# Swapping side chains on a minibinder for an Hpt domain-containing protein

The target is an Hpt domain-containing protein from Phycisphaerales.

Target sequence: MGDRAGVRATGLGTVMMEGQHGEPVLSEFADDPDMSDLVGDFVGRMPERINALKSAFEAGDTEQVMRLAHQLKGSGGGYGFPLLTEVAGELEQKAKSAPASIDNIKTEFEAVLDVCRRMAA

Starting binder sequence: SLRAKIARLLRIVSRYLRRMARKQRRRAARRGAGDAEQLAEELIEDLKDAYEFIKELMEVILQ

All structures and binding outcomes here are computed predictions, with no experimental measurements behind them.

## K48E and M58T

Both swaps fall on the binder's second helix, where Lys48 grazes target His70 and Met58 has no lasting contact with the target. The mutant is more likely to bind, by the model, and becomes the baseline, the design that further swaps build on and are compared with. Glu48 and Thr58 touch no more than their predecessors, so the contacts neither explain the gain nor show which swap supplies it.

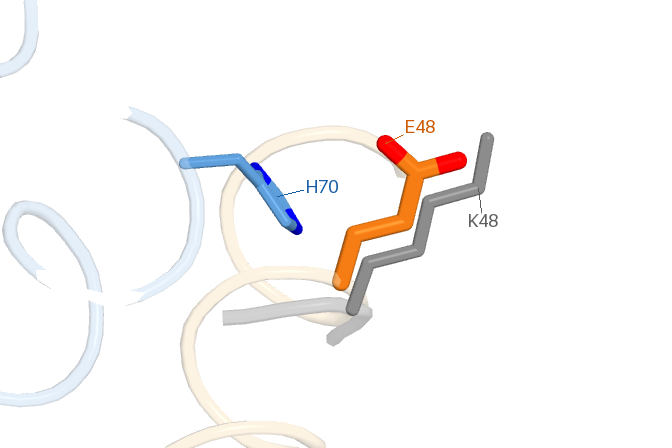
K48E beside target His70, with the old side chain in gray, the new one in orange and the target in blue. The close-ups each come from a single predicted structure, whose polar contacts are dashed; the discussion ignores those that don't recur across predictions.

## D49Y

Binder Asp49, on helix 2, rests against target Lys73 and Gly74 and forms a salt bridge with the lysine. Swapping it for tyrosine is predicted to be helpful, and the baseline takes it on. Tyr49 gives up the bridge but lies across target His70, Lys73, Gly74 and Glu92, hydrogen bonding to the last. Broader coverage and the new bond probably outweigh the lost charge pairing.

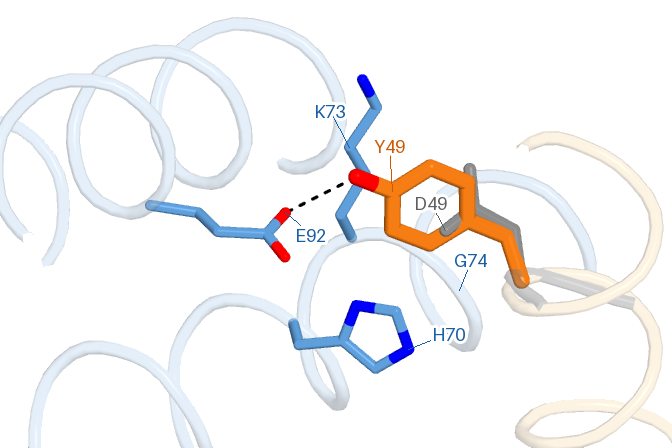
D49Y with target His70, Lys73, Gly74 and Glu92.

## V60R

Near the end of helix 2, binder Val60 brushes target Leu38, Asp41, Arg45 and Tyr79. Arginine here is predicted to be harmless but no improvement, so the baseline stands. Arg60 forms a salt bridge with target Asp41 while pressing against the positive Arg45 nearby, and attraction and repulsion may roughly cancel.

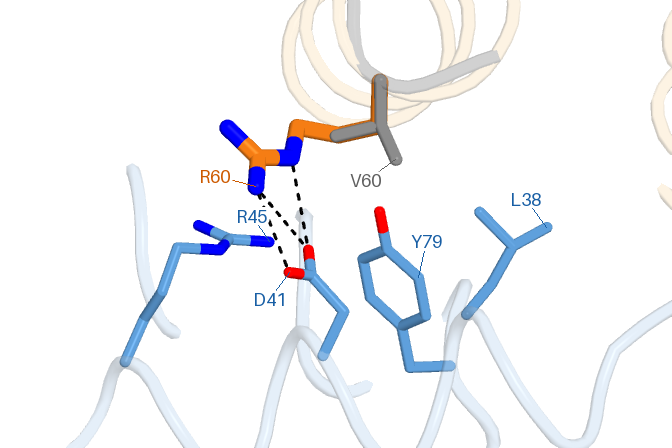
V60R with target Leu38, Asp41, Arg45 and Tyr79.

## L57I

Binder Leu57, on helix 2, makes light contact with target Leu38 and Tyr79. By the model, the isoleucine mutant is less likely to bind. Ile57 settles against target Tyr79, but binder Tyr49 loses its packing on target Glu92, as does binder Glu52 on target His70. Branching closer to the backbone may shift how the helix sits.

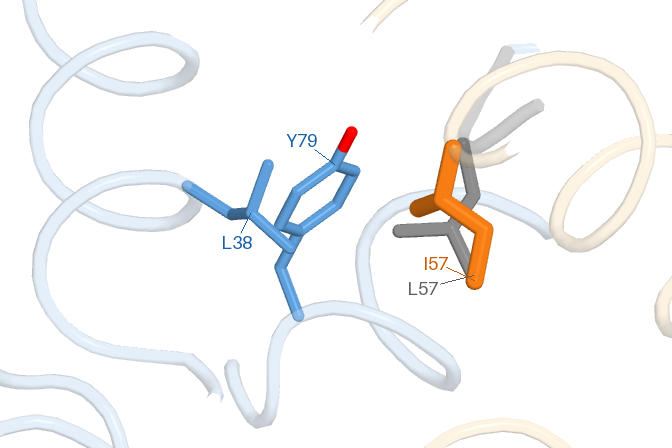
L57I with target Leu38 and Tyr79.

## E52L

Binder Glu52 leans from helix 2 onto target His70 and Gln71. Leucine in its place is predicted to be very harmful. Leu52 holds no stable contact, and binder Tyr49 no longer packs against target Glu92. A bulky hydrophobic side chain seems poorly matched to this polar patch.

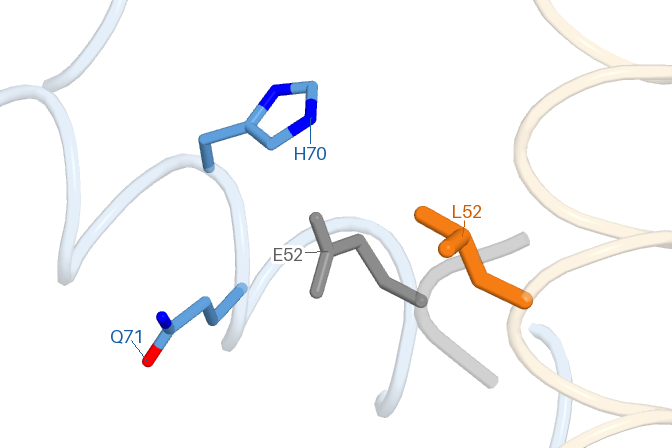
E52L with target His70 and Gln71.

## Y49D and V60R

This mutant reverts binder Tyr49, which covers target His70, Lys73, Gly74 and Glu92, and replaces the loosely engaged Val60. It is less likely to bind, by the model. Asp49 regains its salt bridge to target Lys73, and Arg60 pairs with target Asp41. Since V60R alone makes little difference, losing the tyrosine is the likely cause.

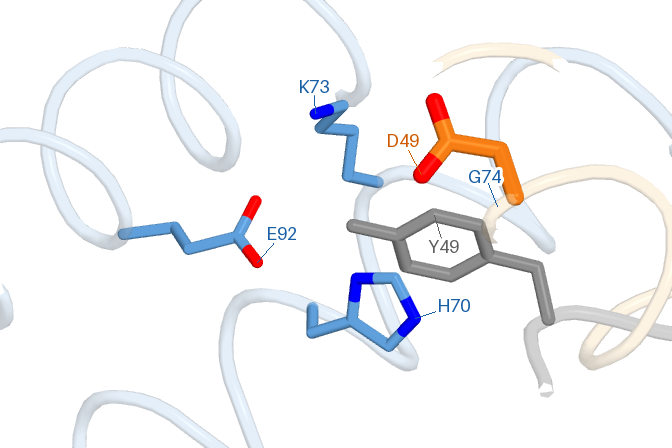
Y49D with target His70, Lys73, Gly74 and Glu92.

## R8W and E52A

On helix 1, binder Arg8 lies against target Asp34 and Leu38, hydrogen bonds to the Asp34 backbone and pairs with Asp37. Binder Glu52 meets target His70 and Gln71. Together the swaps are predicted to be harmless, and neither is kept.

Trp8 preserves the packing and backbone bond without the salt bridge, while Ala52 only skims target His70. New contacts, including a bridge from binder Arg15 to target Asp34, may offset the losses.

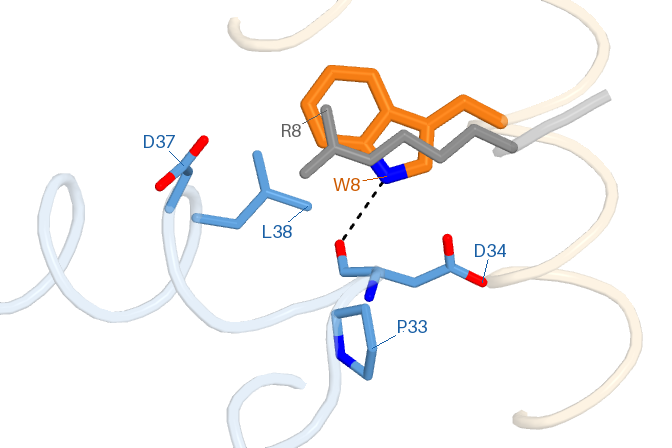
R8W with target Pro33, Asp34, Asp37 and Leu38.

## R11L and E52D

Binder Arg11, on helix 1, forms a salt bridge with target Asp34, and binder Glu52 sits on target His70 and Gln71. The double swap is predicted to be harmful. Leu11 hardly reaches target Asp34, and the shorter Asp52 trades its packing for a hydrogen bond to target His70. Removing a positive charge beside the target's acidic loop could be costly, but either swap may be responsible.

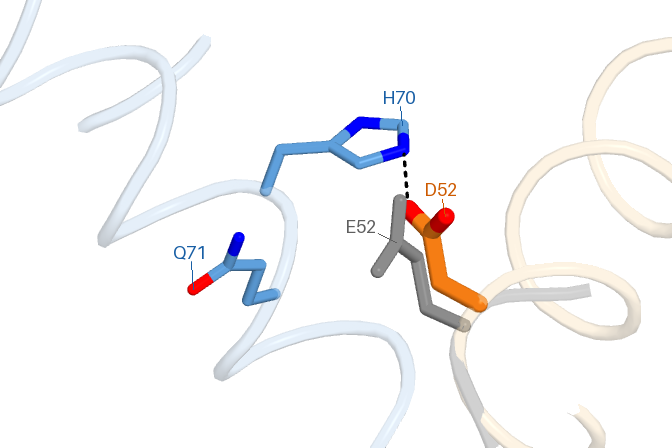
E52D with target His70 and Gln71.

## Y49S

Serine replaces the binder ring that spans target His70, Lys73, Gly74 and Glu92. The model makes this mutant far less likely to bind. Ser49 has only faint contact with the first three and none with Glu92. A hydroxyl is apparently of little use here without the ring's reach and surface.

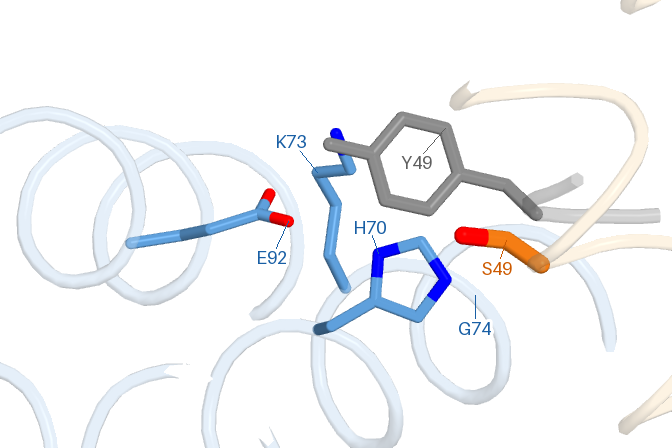
Y49S with target His70, Lys73, Gly74 and Glu92.

## Y49W and V60T

Here binder Tyr49, hydrogen bonded to target Glu92, changes along with Val60, which just reaches target Leu38 and its neighbors. The pair is predicted to be strongly harmful. Trp49 sits on target Gln71, Gly74 and Ser75, bonding to the Gly74 backbone and leaving His70, Lys73 and Glu92. Thr60 rests on target Leu38. The larger ring may not fit the tyrosine's site, though neither swap is tested alone.

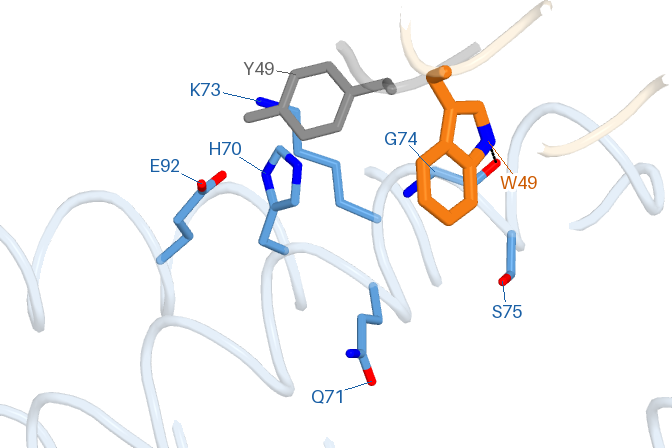
Y49W with target His70, Gln71, Lys73, Gly74, Ser75 and Glu92.

## E48N

Binder Glu48 has only a glancing contact with target His70. With asparagine there, the design is about as likely to bind, by the model, and Glu48 stays. Asn48 is equally peripheral, which suggests that this position does not need a negative charge.

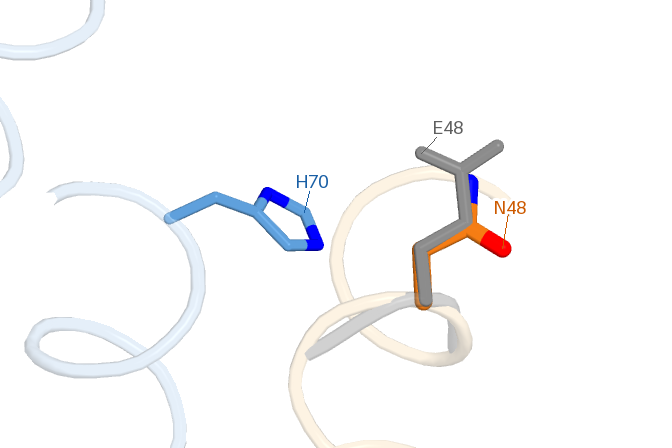
E48N with target His70.

## F53L and E56I

On helix 2, binder Phe53 covers target Gly78 and Tyr79. Binder Glu56 forms salt bridges with target Arg45 and Arg49, hydrogen bonds to Ser75 and lies against Tyr79. Replacing both is predicted to be severely harmful. The model cannot place this mutant on the target with confidence, so there are no new contacts to interpret. Losing an aromatic surface and a charged anchor together plausibly undermines the interface, but their shares are unknown.

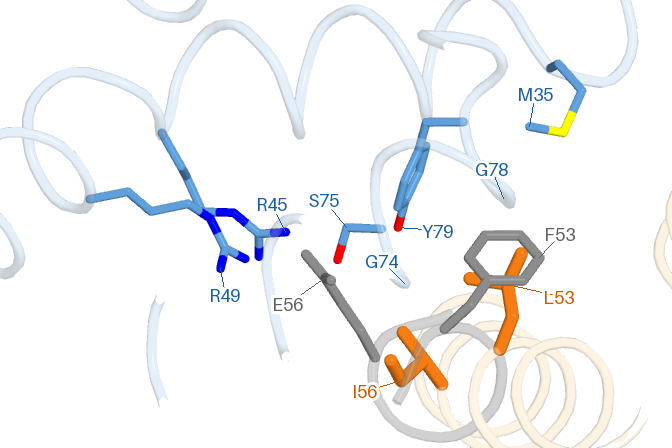
F53L and E56I with target Met35, Arg45, Arg49, Gly74, Ser75, Gly78 and Tyr79.

## E52Q and V60E

Binder Glu52 contacts target His70 and Gln71, while binder Val60 sits loosely by target Leu38, Asp41, Arg45 and Tyr79. These swaps are predicted to be harmless, leaving the baseline unchanged. Gln52 keeps both contacts. Glu60 packs against target Leu38, pairs with Arg45 and hydrogen bonds to Tyr79, but repulsion from target Asp41 may cancel the benefit, mirroring the compromise arginine faces.

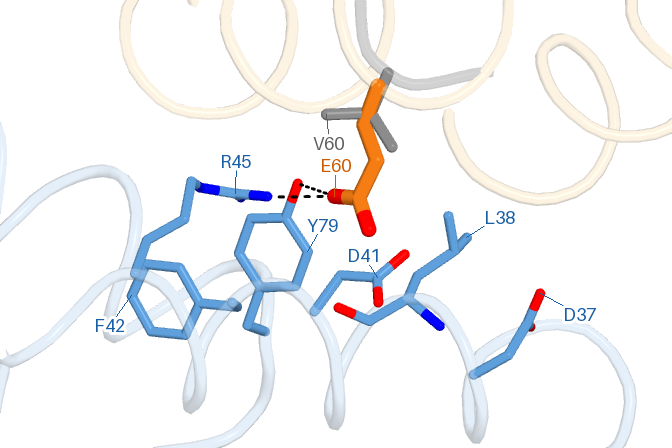
V60E with target Asp37, Leu38, Asp41, Phe42, Arg45 and Tyr79.

## E52K

This swap reverses the charge of binder Glu52, next to target His70 and Gln71. Binding becomes less likely, by the model. Lys52 retains only a slight touch on target His70, and binder Tyr49 loses its hold on target Glu92. As with leucine, the cost may combine poor local fit with disturbance of the tyrosine.

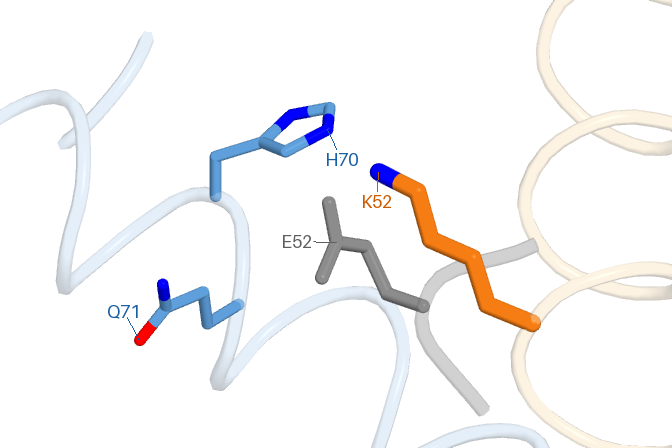
E52K with target His70 and Gln71.

## Y49F and E56A

Binder Tyr49 loses the hydroxyl that bonds to target Glu92, and binder Glu56 loses the carboxylate that engages target Arg45, Arg49 and Ser75. The combination is predicted to be harmless, though it is not adopted. Phe49 still covers target His70, Lys73 and Gly74, whereas Ala56 makes no lasting contact. Binder Glu45 gains contacts with target His70 and Lys73 that may compensate, but so mild a result is not fully explained.

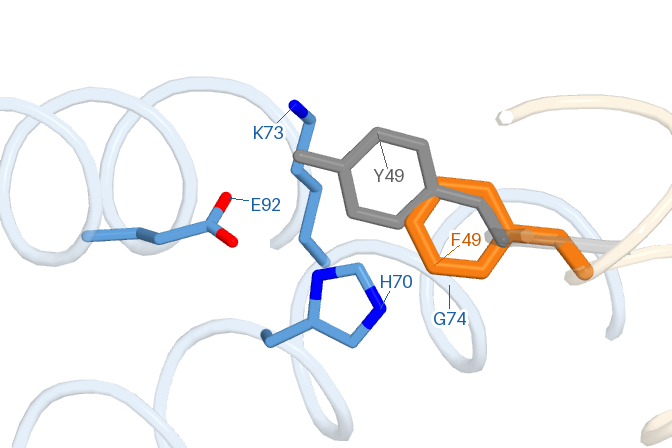
Y49F with target His70, Lys73, Gly74 and Glu92.

## E48T

Threonine replaces binder Glu48, at the fringe of target His70. By the model, the mutant is neither more nor less likely to bind, and the baseline holds. Thr48 adds a hydrogen bond to that histidine, but at an interface edge such a bond may merely replace one to water.

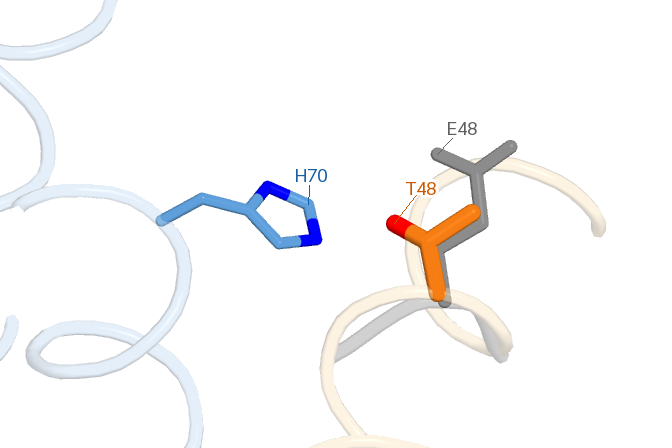
E48T with target His70.

## E56D and V60R

Binder Glu56, which touches target Arg45, Arg49, Ser75 and Tyr79, is shortened by one carbon, and the lightly engaged Val60 becomes arginine. This mutant is more likely to bind, by the model, and both swaps enter the baseline.

Asp56 keeps the bridge to target Arg45 and hydrogen bonds to Tyr79. Arg60 pairs with target Asp41 and lies against Arg45. Because V60R alone brings no gain, E56D appears to matter, either by itself or in partnership. The shorter acid may balance the two neighboring arginines better.

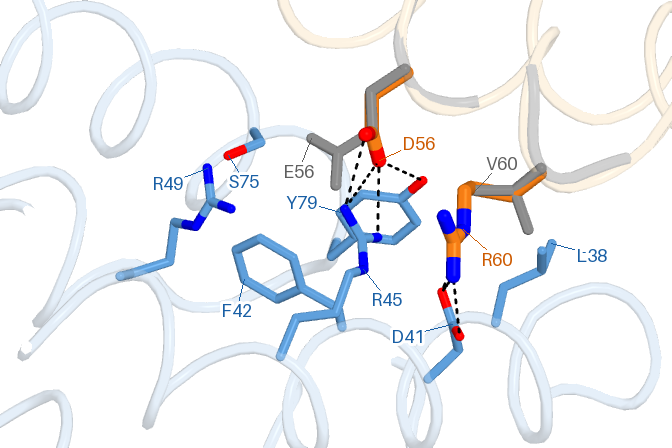
E56D and V60R with target Leu38, Asp41, Phe42, Arg45, Arg49, Ser75 and Tyr79.

## Y49F

In the updated baseline, binder Tyr49 still spans target His70, Lys73 and Gly74 and bonds to Glu92. Removing only its hydroxyl is predicted to be harmful. Phe49 loses target Glu92, and binder Glu52 comes away from target His70 and Gln71. The hydroxyl probably helps seat this stretch of helix. The same swap is tolerated alongside E56A, so its cost seems to depend on the surrounding residues.

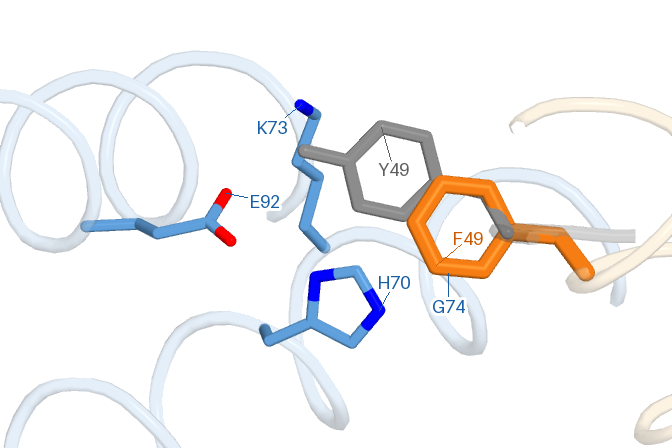
Y49F with target His70, Lys73, Gly74 and Glu92.

## The final design

The best design carries K48E, D49Y, E56D, M58T and V60R. By the model, it is far more likely to bind than the starting design, and its interface is predicted with confidence.

Final binder sequence: SLRAKIARLLRIVSRYLRRMARKQRRRAARRGAGDAEQLAEELIEDLEYAYEFIKDLTERILQ

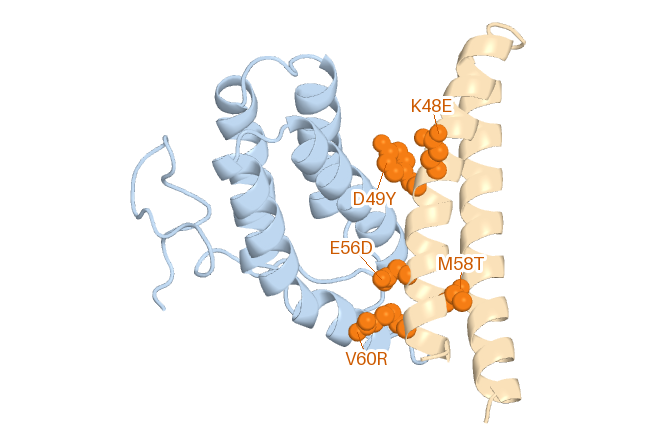
The final complex, with the target in pale blue, the binder in pale orange and the side chains that differ from the start as orange spheres.

## What this target wants from a binder

On helix 2, the predictions favor tyrosine at binder position 49, with its ring over target His70, Lys73 and Gly74 and its hydroxyl reaching Glu92. They also favor binder Asp56 and Arg60 together, opposite target Arg45 and Asp41. Binder position 52 suits glutamate, although glutamine and alanine are tolerated in double mutants, and position 48 accepts several polar residues. Binder Phe53 supplies an aromatic face for target Gly78 and Tyr79, and binder Ile61 a hydrophobic partner for target Leu38, though neither is tested alone.

On helix 1, binder Arg8, Arg11, Arg15 and Arg19 meet target Asp37, Asp34, Asp32 and Glu28 respectively, while binder Ile12 and Tyr16 add packing. The case for this positive face rests mostly on the modelled contacts.

The predictions argue against serine or aspartate at binder position 49, phenylalanine there in the final design, leucine or lysine at 52, and isoleucine at 57. They also disfavor R11L with E52D, Y49W with V60T, and F53L with E56I.